The starting design is an antibody Fv that sits against a DUF3489 domain-containing protein from Henriciella, holding it almost entirely through the heavy chain. All structures and binding changes described here are computed predictions, not experimental observations.

Target: MIASVTRLKENPMAKVTKTQSKKKPFTKREQLIQLLGREKGVTVNEVSEALDWLPHTVRAALTRVRAGERKLEKLPPADGERCARYRLEKA

Starting design: VH: QVQLQQSGPRLVRPSQTLSLTCAISGDSISNPLFSWSWIRQSPSRGLEWLGRTRYGSSWRDDYAVSVKSRITVNPDTSRNQFTLQLNSVTPEDTALYYCARLPVFGHLDSEEQHYWGQGTLVTVSS VL: QSALTQPASVSGSPGQSITISCTGTSSYPLSSDFLSWYQQHPDKAPKVLLYEVSKRPSGVSSRFSGSKSGNTASLTISGLQAEDQADYHCSSRASNPFYVFGGGTKLTVL

Modelled complex:
């Protein structure tokens, strides 16, 4: 019967392990949330540049965020810009 | 409050590697809003941007053409710090070295300020 | 040769206004989003004085103001005070992601 033992090993058993590391890079989702947390928001192109995503990937991610529980606000372009900015409402 | 604290040797012999560390408090090195740069200052060259690392979908590095063949900037997320390595130094690399947090975007929030470390004078001589 | 051109020195008397210029080139045009001014006192690190042409960080006096016309930016210090004696540097981003600086301007308060 391997299931229970395998379960322990698969569930980062030892692999979760020495979790002494206190800091790890933000995940893609965490990075997007960080960007959307800016008071002045971000444009699609700014997210694309920061996360190295294609613009259509950014727009798809924003659609998923919009379907979530926090309101995704659409802000008017900043001075000298043509594109809308996006921001998450404060939690 | 964001603070950048520099450390590293102040004397390096010609042909060796200059190595400096910048420890970050008050922000995460993986914050996508900022890049983490090294800048140096000398009487003959003034302020000179050397390079940066930043975290997007992966770690991305950019280096000034003048030093690109000799420079590496390395992030360390576990210690929330980044290092400068400049290989094969000559006396012309003698300078006051700064680390800095610089914004990736325009239209900064009031809390998204530029921050510089305290500076480290590195002398390259025999 | 600095990428951005600044006068080497400027002087003024207490209470006067002075202006320090910063001019880009075709190779290093000024970018309003990343146009910054730094104040540097002797033996101190540069501190951001203005960003995005004219915006002041918290704690920076309104005596410091900035403008940009075409490829020339200006830092104006009104009501000049003794503690304003310092070096002043402009910076901009040339070709994303590279940063460039002016040669610096030494301000002497007479």
């Amino acid at each position: 019967m391997i299931a229970s033992v395998t379960r322990l090993k698969e569930n980062p058993m030892a692999k979760v392990t020495k979790t002494q590391s206190k800091k790890k890079p933000f995940t893609k989702r965490e990075q997007l949330i960080q960007l959307l947390g800016r008071e002045k928001g971000v444009t699609v192109n700014e997210v694309s540049e920061a996360l190295d995503w294609l613009p259509h990937t950014v727009r798809a991610a924003l659609t998923r965020v919009r379907a979530g529980e926090r309101k995704l606000e659409k802000l008017p372009p900043a001075d000298g810009e043509r594109c809308a900015r996006y921001r998450l409402e404060k939690a | 409050q964001v603070q950048l604290q520099q450390s590293g040797p102040r004397l390096v012999r010609p042909s060796q590697t200059l190595s400096l560390t910048c420890a970050i408090s008050g922000d995460s090195i993986s914050n996508p809003l900022f890049s983490w740069s090294w800048i140096r200052q000398s009487p003959s060259r003034g302020l000179e941007w050397l390079g940066r690392t930043r975290y997007g979908s992966s770690w991305r590095d950019d280096y000034a053409v003048s030093v690109k063949s000799r420079i590496t900037v390395n992030p360390d997320t576990s210690r929330n710090q980044f290092t400068l390595q400049l290989n094969s130094v000559t006396p012309e690399d003698t300078a006051l070295y700064y680390c800095a947090r610089l914004p990736v975007f325009g239209h900064l929030d009031s809390e998204e300020q530029h921050y510089w470390g305290q500076g480290t004078l590195v002398t390259v001589s025999s | 040769q600095s990428a951005l051109t600044q006068p080497a020195s400027v002087s003024g008397s207490p209470g006067q206004s002075i202006t320090i210029s910063c001019t880009g080139t075709s190779s290093y045009p000024l970018s309003s989003d990343f146009l910054s001014w730094y104040q540097q006192h002797p033996d101190k690190a540069p501190k951001v004085l203005l960003y995005e042409v004219s915006k002041r960080p918290s704690g920076v006096s309104s005596r410091f103001s900035g403008s940009k016309s075409g490829n020339t930016a200006s830092l104006t210090i009104s009501g000049l005070q003794a503690e304003d004696q310092a070096d002043y540097h402009c910076s901009s981003r040339a070709s994303n992601p590279f940063y460039v600086f002016g040669g610096g301007t030494k301000l002497t308060v007479l």

Binder residues carry H: or L: for the heavy or light chain, and target residues have no prefix. Numbering runs sequentially along each chain.

CDR-H1 and CDR-H2 cover the target's K23 to F26 loop and the helical surface around Q31, L35 and A50. CDR-H3 rests H:F105 on those helices and reaches along the R38 to K40 loop. Each trial edits the best design so far, called the template.

What does H:E112->L do in CDR-H3? It is predicted to destabilize the complex greatly. The glutamate forms a salt bridge with R38, which leucine cannot make. Losing that pair is the likely cause, though the variant cannot be placed reliably on the target.

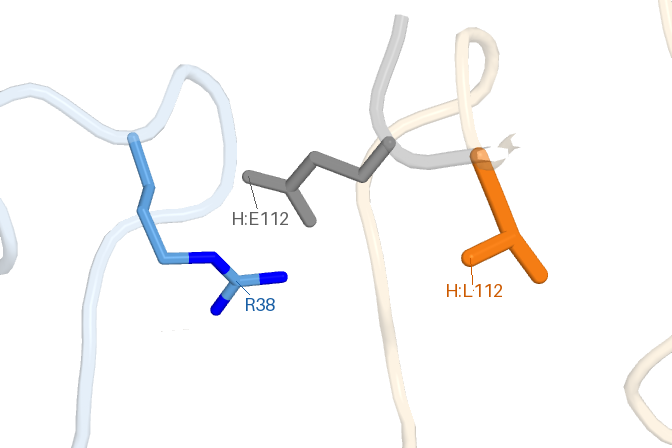
H:E112->L near R38, overlaid on the template's pose, with the old side chain gray, the new one orange and target residues blue. Dashes in these pictures mark polar contacts in a single prediction; a bond that most other predictions lack is treated as absent in the text.

How does H:G106->T fare in the same loop? The modelled interaction gets much weaker. The glycine only grazes R38 and E46, and the variant has no dependable pose, so contacts explain little. Threonine branches right beside the backbone, which may disturb the loop's shape.

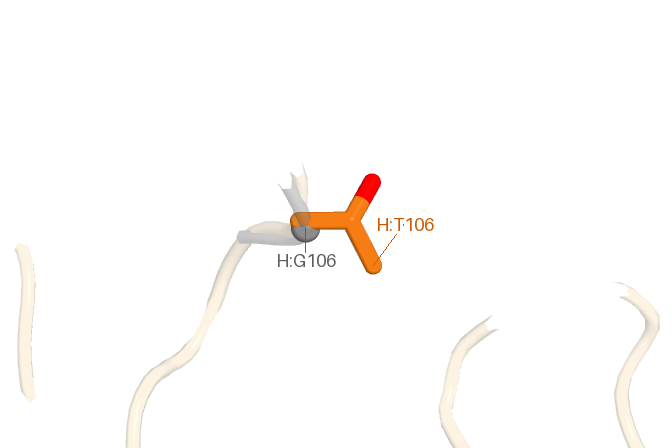
H:G106->T overlaid on the template's pose, with no target residue near enough to draw.

What about the CDR-H3 pair H:F105->R/H:D109->N? This is a far poorer predicted binder, and its position is uncertain. In the template, H:F105 lies against L35, E46 and A50, while H:D109 hydrogen-bonds to the backbone of E39 and K40. Arginine brings charge to a partly nonpolar patch, and asparagine changes the hydrogen bonding on offer. Either could be responsible.

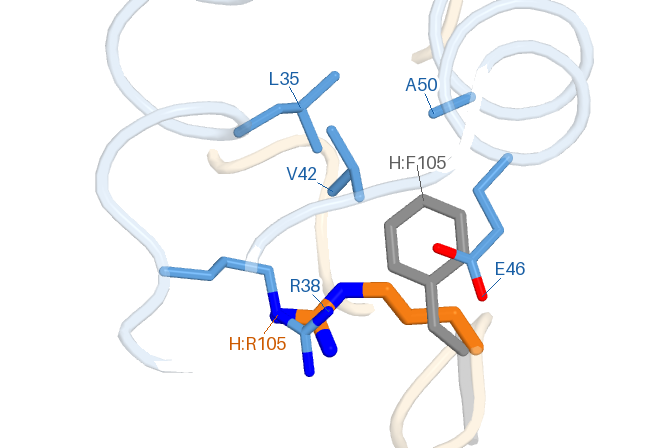
H:F105->R overlaid on the template's pose, among L35, R38, V42, E46 and A50.

What happens when H:S28->D/H:Y55->E adds acids to CDR-H1 and CDR-H2? The design is predicted to bind much more weakly, with no trustworthy placement. H:S28 originally touches F26, and H:Y55 leans on P25 and Q31 while hydrogen-bonding to the F26 backbone. Carboxylates are plausibly poor partners for the proline and phenylalanine rings, but the two effects cannot be separated.

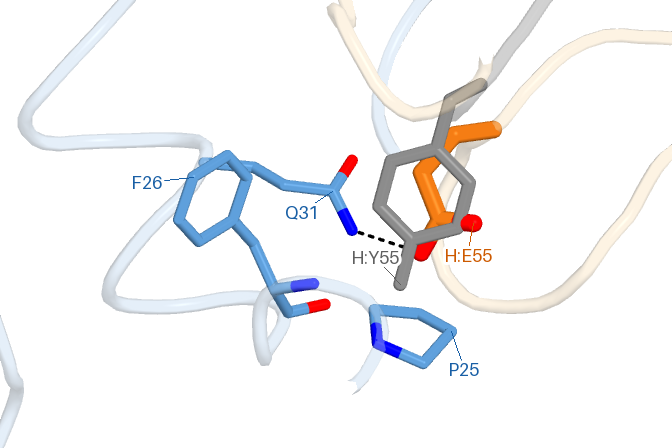
H:Y55->E beside P25, F26 and Q31.

How does CDR-H3 respond to H:H107->K? The edit is predicted to stabilize the complex, and it enters the template. Lysine keeps histidine's backbone hydrogen bond to R38 and its packing against A78, E81 and R85, but trades a hydrogen bond with E81 for one with the D79 backbone. A long, positive side chain probably suits this acidic loop. Elsewhere, H:T77 gains a bond to the K23 backbone and H:S57 loses one to L51.

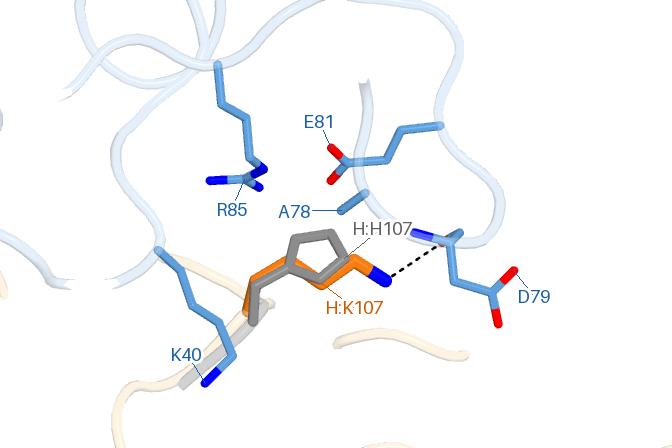
H:H107->K with K40, A78, D79, E81 and R85, the earlier binder overlaid on the new pose.

What does H:S30->Y change in CDR-H1? The modelled interaction gets stronger, and tyrosine is carried forward. In the current template, serine rests only on F26, whereas tyrosine spreads across K23, K24, P25 and F26. The gain likely comes from covering more of this loop, whose rings and lysine stems offer nonpolar surface.

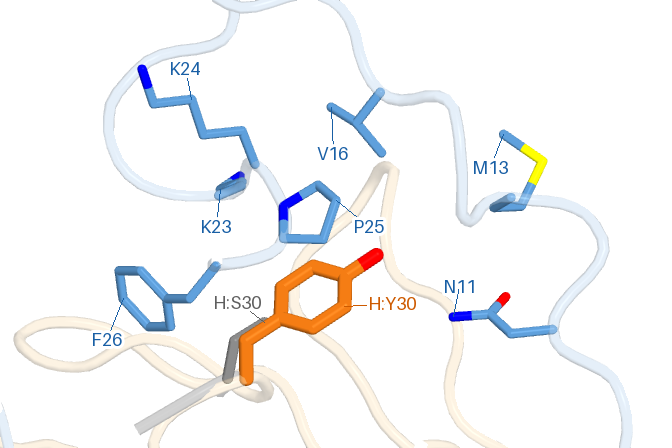
H:S30->Y with nearby target residues, including K23, K24, P25 and F26.

Where does H:P32->V/H:V104->F lead? To a better predicted binder, which becomes the template. In CDR-H1, proline's contact with Q34 gives way to valine's with L35 and A50. In CDR-H3, phenylalanine keeps the contact with E49 and also reaches A50. Closing on that nonpolar patch from two loops may be what helps, though neither edit can be credited alone. H:N31 also gains a hydrogen bond to Q34, and H:K107 a salt bridge with E81.

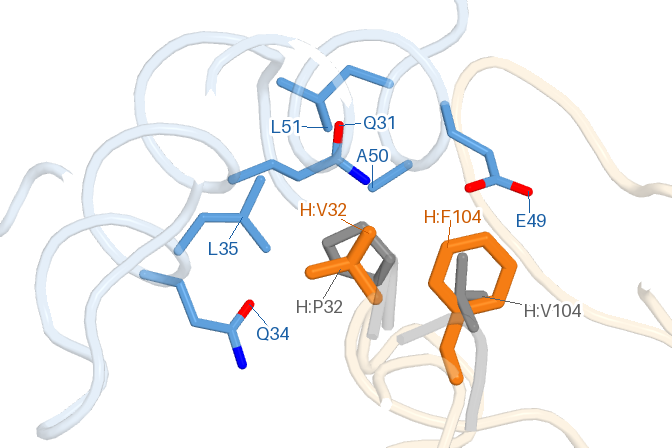
H:P32->V/H:V104->F against Q31, Q34, L35, E49, A50 and L51.

What is the effect of H:S110->I/L:N96->D, in CDR-H3 and CDR-L3? The pair is predicted to destabilize the complex severely, leaving no reliable pose. H:S110 merely brushes E39 and L:N96 has no consistent partner in this template, so lost contacts do not account for it. One possibility is repulsion between the new aspartate and nearby E49.

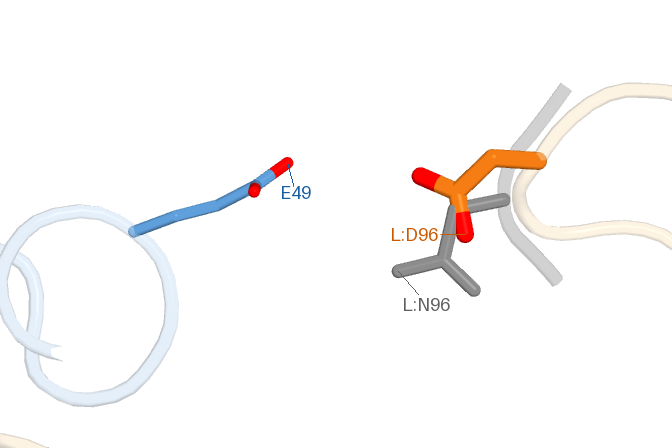
L:N96->D near E49.

And H:Y30->M/H:D109->Y? This variant is predicted to bind far more weakly, and where it would sit is unclear. Methionine replaces the ring lying across K24, P25 and F26, while a bulky tyrosine replaces the aspartate bonded to the E39 and K40 backbone. Two separate footholds change at once, so the cost could come from either.

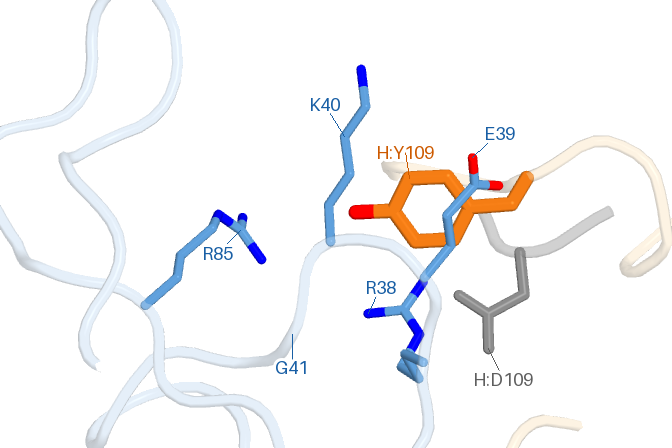
H:D109->Y beside R38, E39, K40, G41 and R85.

What follows from H:R54->F/H:F105->E? The modelled interaction gets much weaker, and the binder shifts. In CDR-H2, arginine touches A50 and bonds to its backbone, but phenylalanine finds no lasting contact. Glutamate at H:105 gives up the ring's packing against L35, R38, E46 and A50 and lands near the similarly charged E49. Together with the earlier arginine variant, this suggests that neither charge suits H:105, although both came with a second edit.

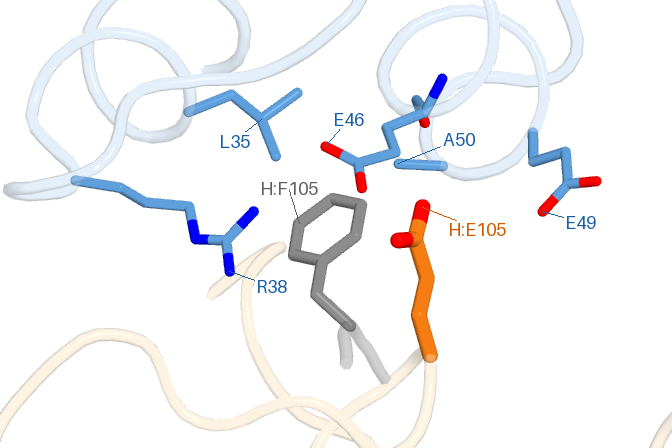
H:F105->E among L35, R38, E46, E49 and A50.

How does the CDR-H3 pair H:G106->S/H:H114->D turn out? The design is predicted to bind more tightly, and both edits join the template. The contacts give no clear reason: serine just skims E46, and neither residue at H:114 holds on to the target. The pose moves, bringing H:L33 against Q34, while the H:K107 salt bridge to E81 and the H:L108 backbone bond to K40 disappear. An effect on loop shape is possible. Evidently H:106 need not be glycine.

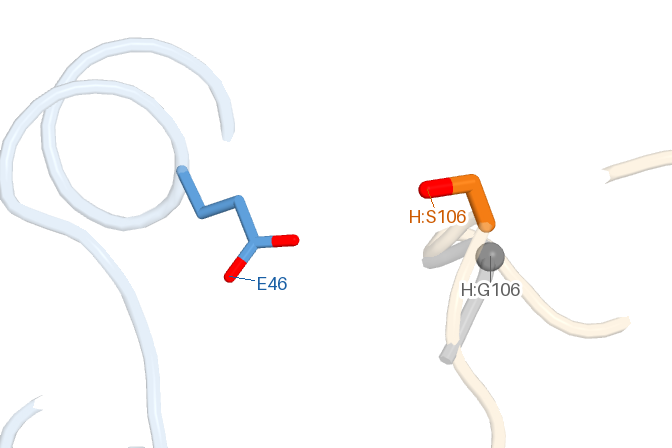
H:G106->S near E46.

What does H:N31->D/H:D109->Y bring? A poorer predicted binder. In CDR-H1, aspartate preserves asparagine's hydrogen bond to Q34. Tyrosine at H:109, however, loses the packing against R38 and E39 and the bonds to the E39 and K40 backbone. That makes it the likelier cause, and suggests these contacts outweigh any repulsion between H:D109 and E39.

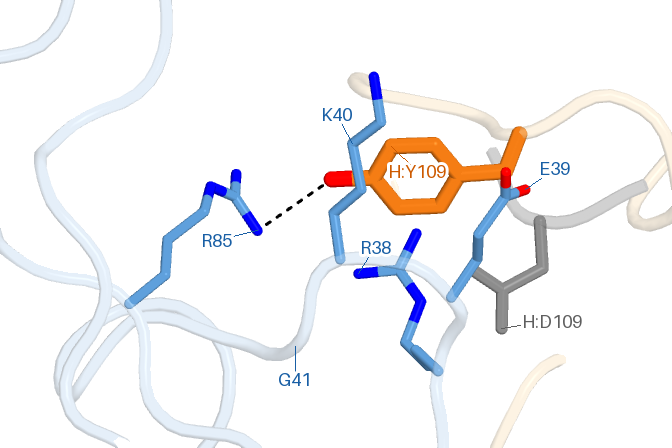
H:D109->Y with the R38 to G41 stretch and R85.

What comes of H:S106->F/H:K107->R? Predicted binding is about the same, so the template stays. Phenylalanine makes no persistent contact, and its tolerance here argues against size alone as threonine's problem. Arginine retains lysine's contacts and adds a bond to the D79 backbone and a salt bridge with E81. It also sits close to the positive R85, which may offset those gains.

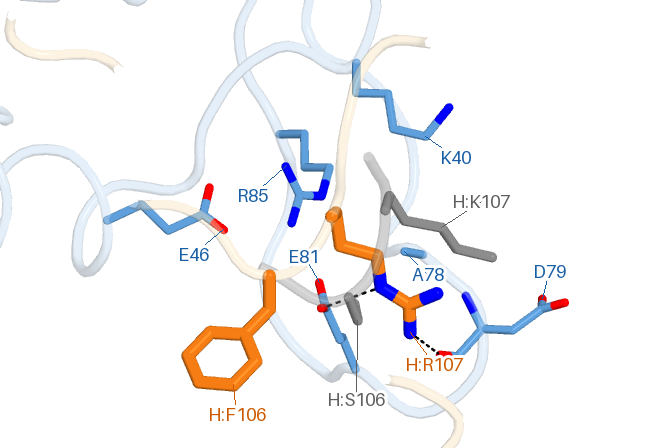
H:S106->F/H:K107->R with K40, E46, A78, D79, E81 and R85.

How does H:Y30->F/H:R60->K compare? The modelled interaction is about as strong as before, despite a shift in pose, and neither edit is kept. Phenylalanine covers K24, P25 and F26 as tyrosine does, suggesting that the ring matters more than the hydroxyl. In CDR-H2, lysine maintains arginine's salt bridge with D52.

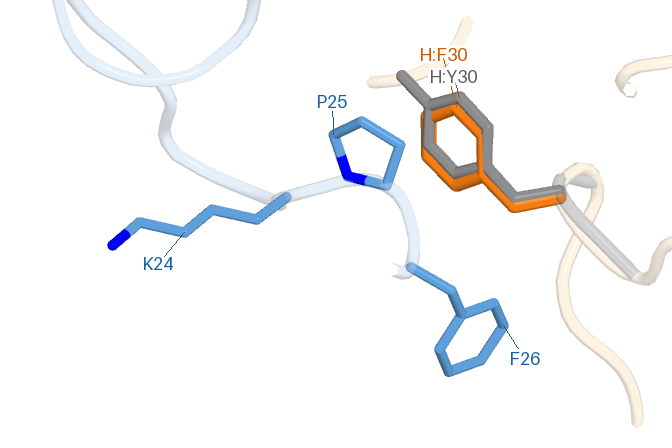
H:Y30->F against K24, P25 and F26, the earlier binder overlaid on the new pose.

What happens with H:V32->L/H:R54->N? The complex's predicted stability hardly changes, and the template stands. Leucine keeps valine's contacts with Q34 and L35 but touches Q31 in place of A50. Asparagine loses arginine's hold on A50, while H:R60 gains a bond to the E49 backbone. Either the H:R54 contact is dispensable or the new contacts compensate for it.

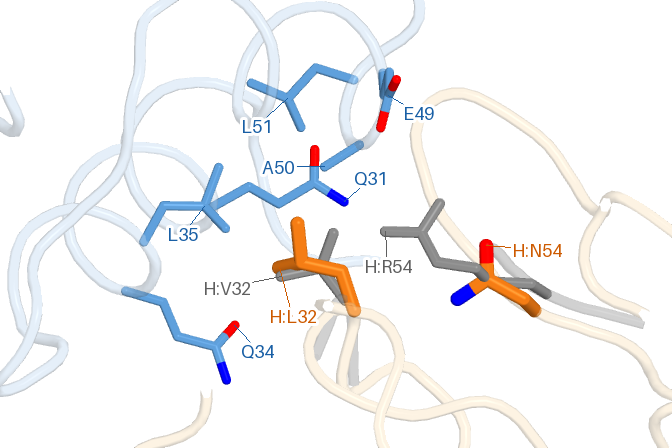
H:V32->L/H:R54->N with Q31, Q34, L35, E49, A50 and L51.

The best design overall carries H:S30->Y/H:P32->V/H:V104->F/H:G106->S/H:H107->K/H:H114->D. It is predicted to bind much more tightly than the starting design, with a confidently modelled interface.

Final design: VH: QVQLQQSGPRLVRPSQTLSLTCAISGDSIYNVLFSWSWIRQSPSRGLEWLGRTRYGSSWRDDYAVSVKSRITVNPDTSRNQFTLQLNSVTPEDTALYYCARLPFFSKLDSEEQDYWGQGTLVTVSS VL: QSALTQPASVSGSPGQSITISCTGTSSYPLSSDFLSWYQQHPDKAPKVLLYEVSKRPSGVSSRFSGSKSGNTASLTISGLQAEDQADYHCSSRASNPFYVFGGGTKLTVL

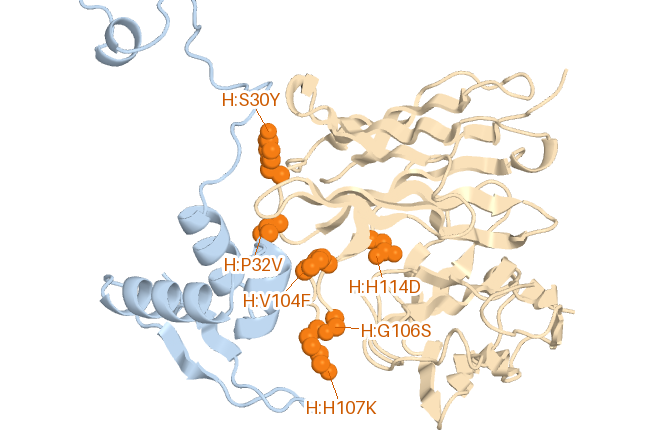
The whole final complex, with the target pale blue, the binder pale orange and the side chains that differ from the start as orange spheres.

Against this target, the predictions favor nonpolar packing bordered by well-placed polar contacts. The K24 to F26 loop suits aromatic rings at H:30 and H:55. The helical patch around L35 and A50 suits valine or leucine at H:32 and phenylalanines at H:104 and H:105. Along R38 to K40, the favored partners are glutamate at H:112 for the salt bridge and aspartate at H:109 for the backbone bonds. Lysine or arginine fits both H:107, beside the D79 and E81 loop, and H:60, opposite D52.

Single edits support the choices at H:30, H:107 and H:112, while the others rest on paired edits and are less certain. The predictions argue against removing the acids at H:109 and H:112, putting charge at H:105 or threonine at H:106 and, more tentatively, adding acids beside F26 or E49.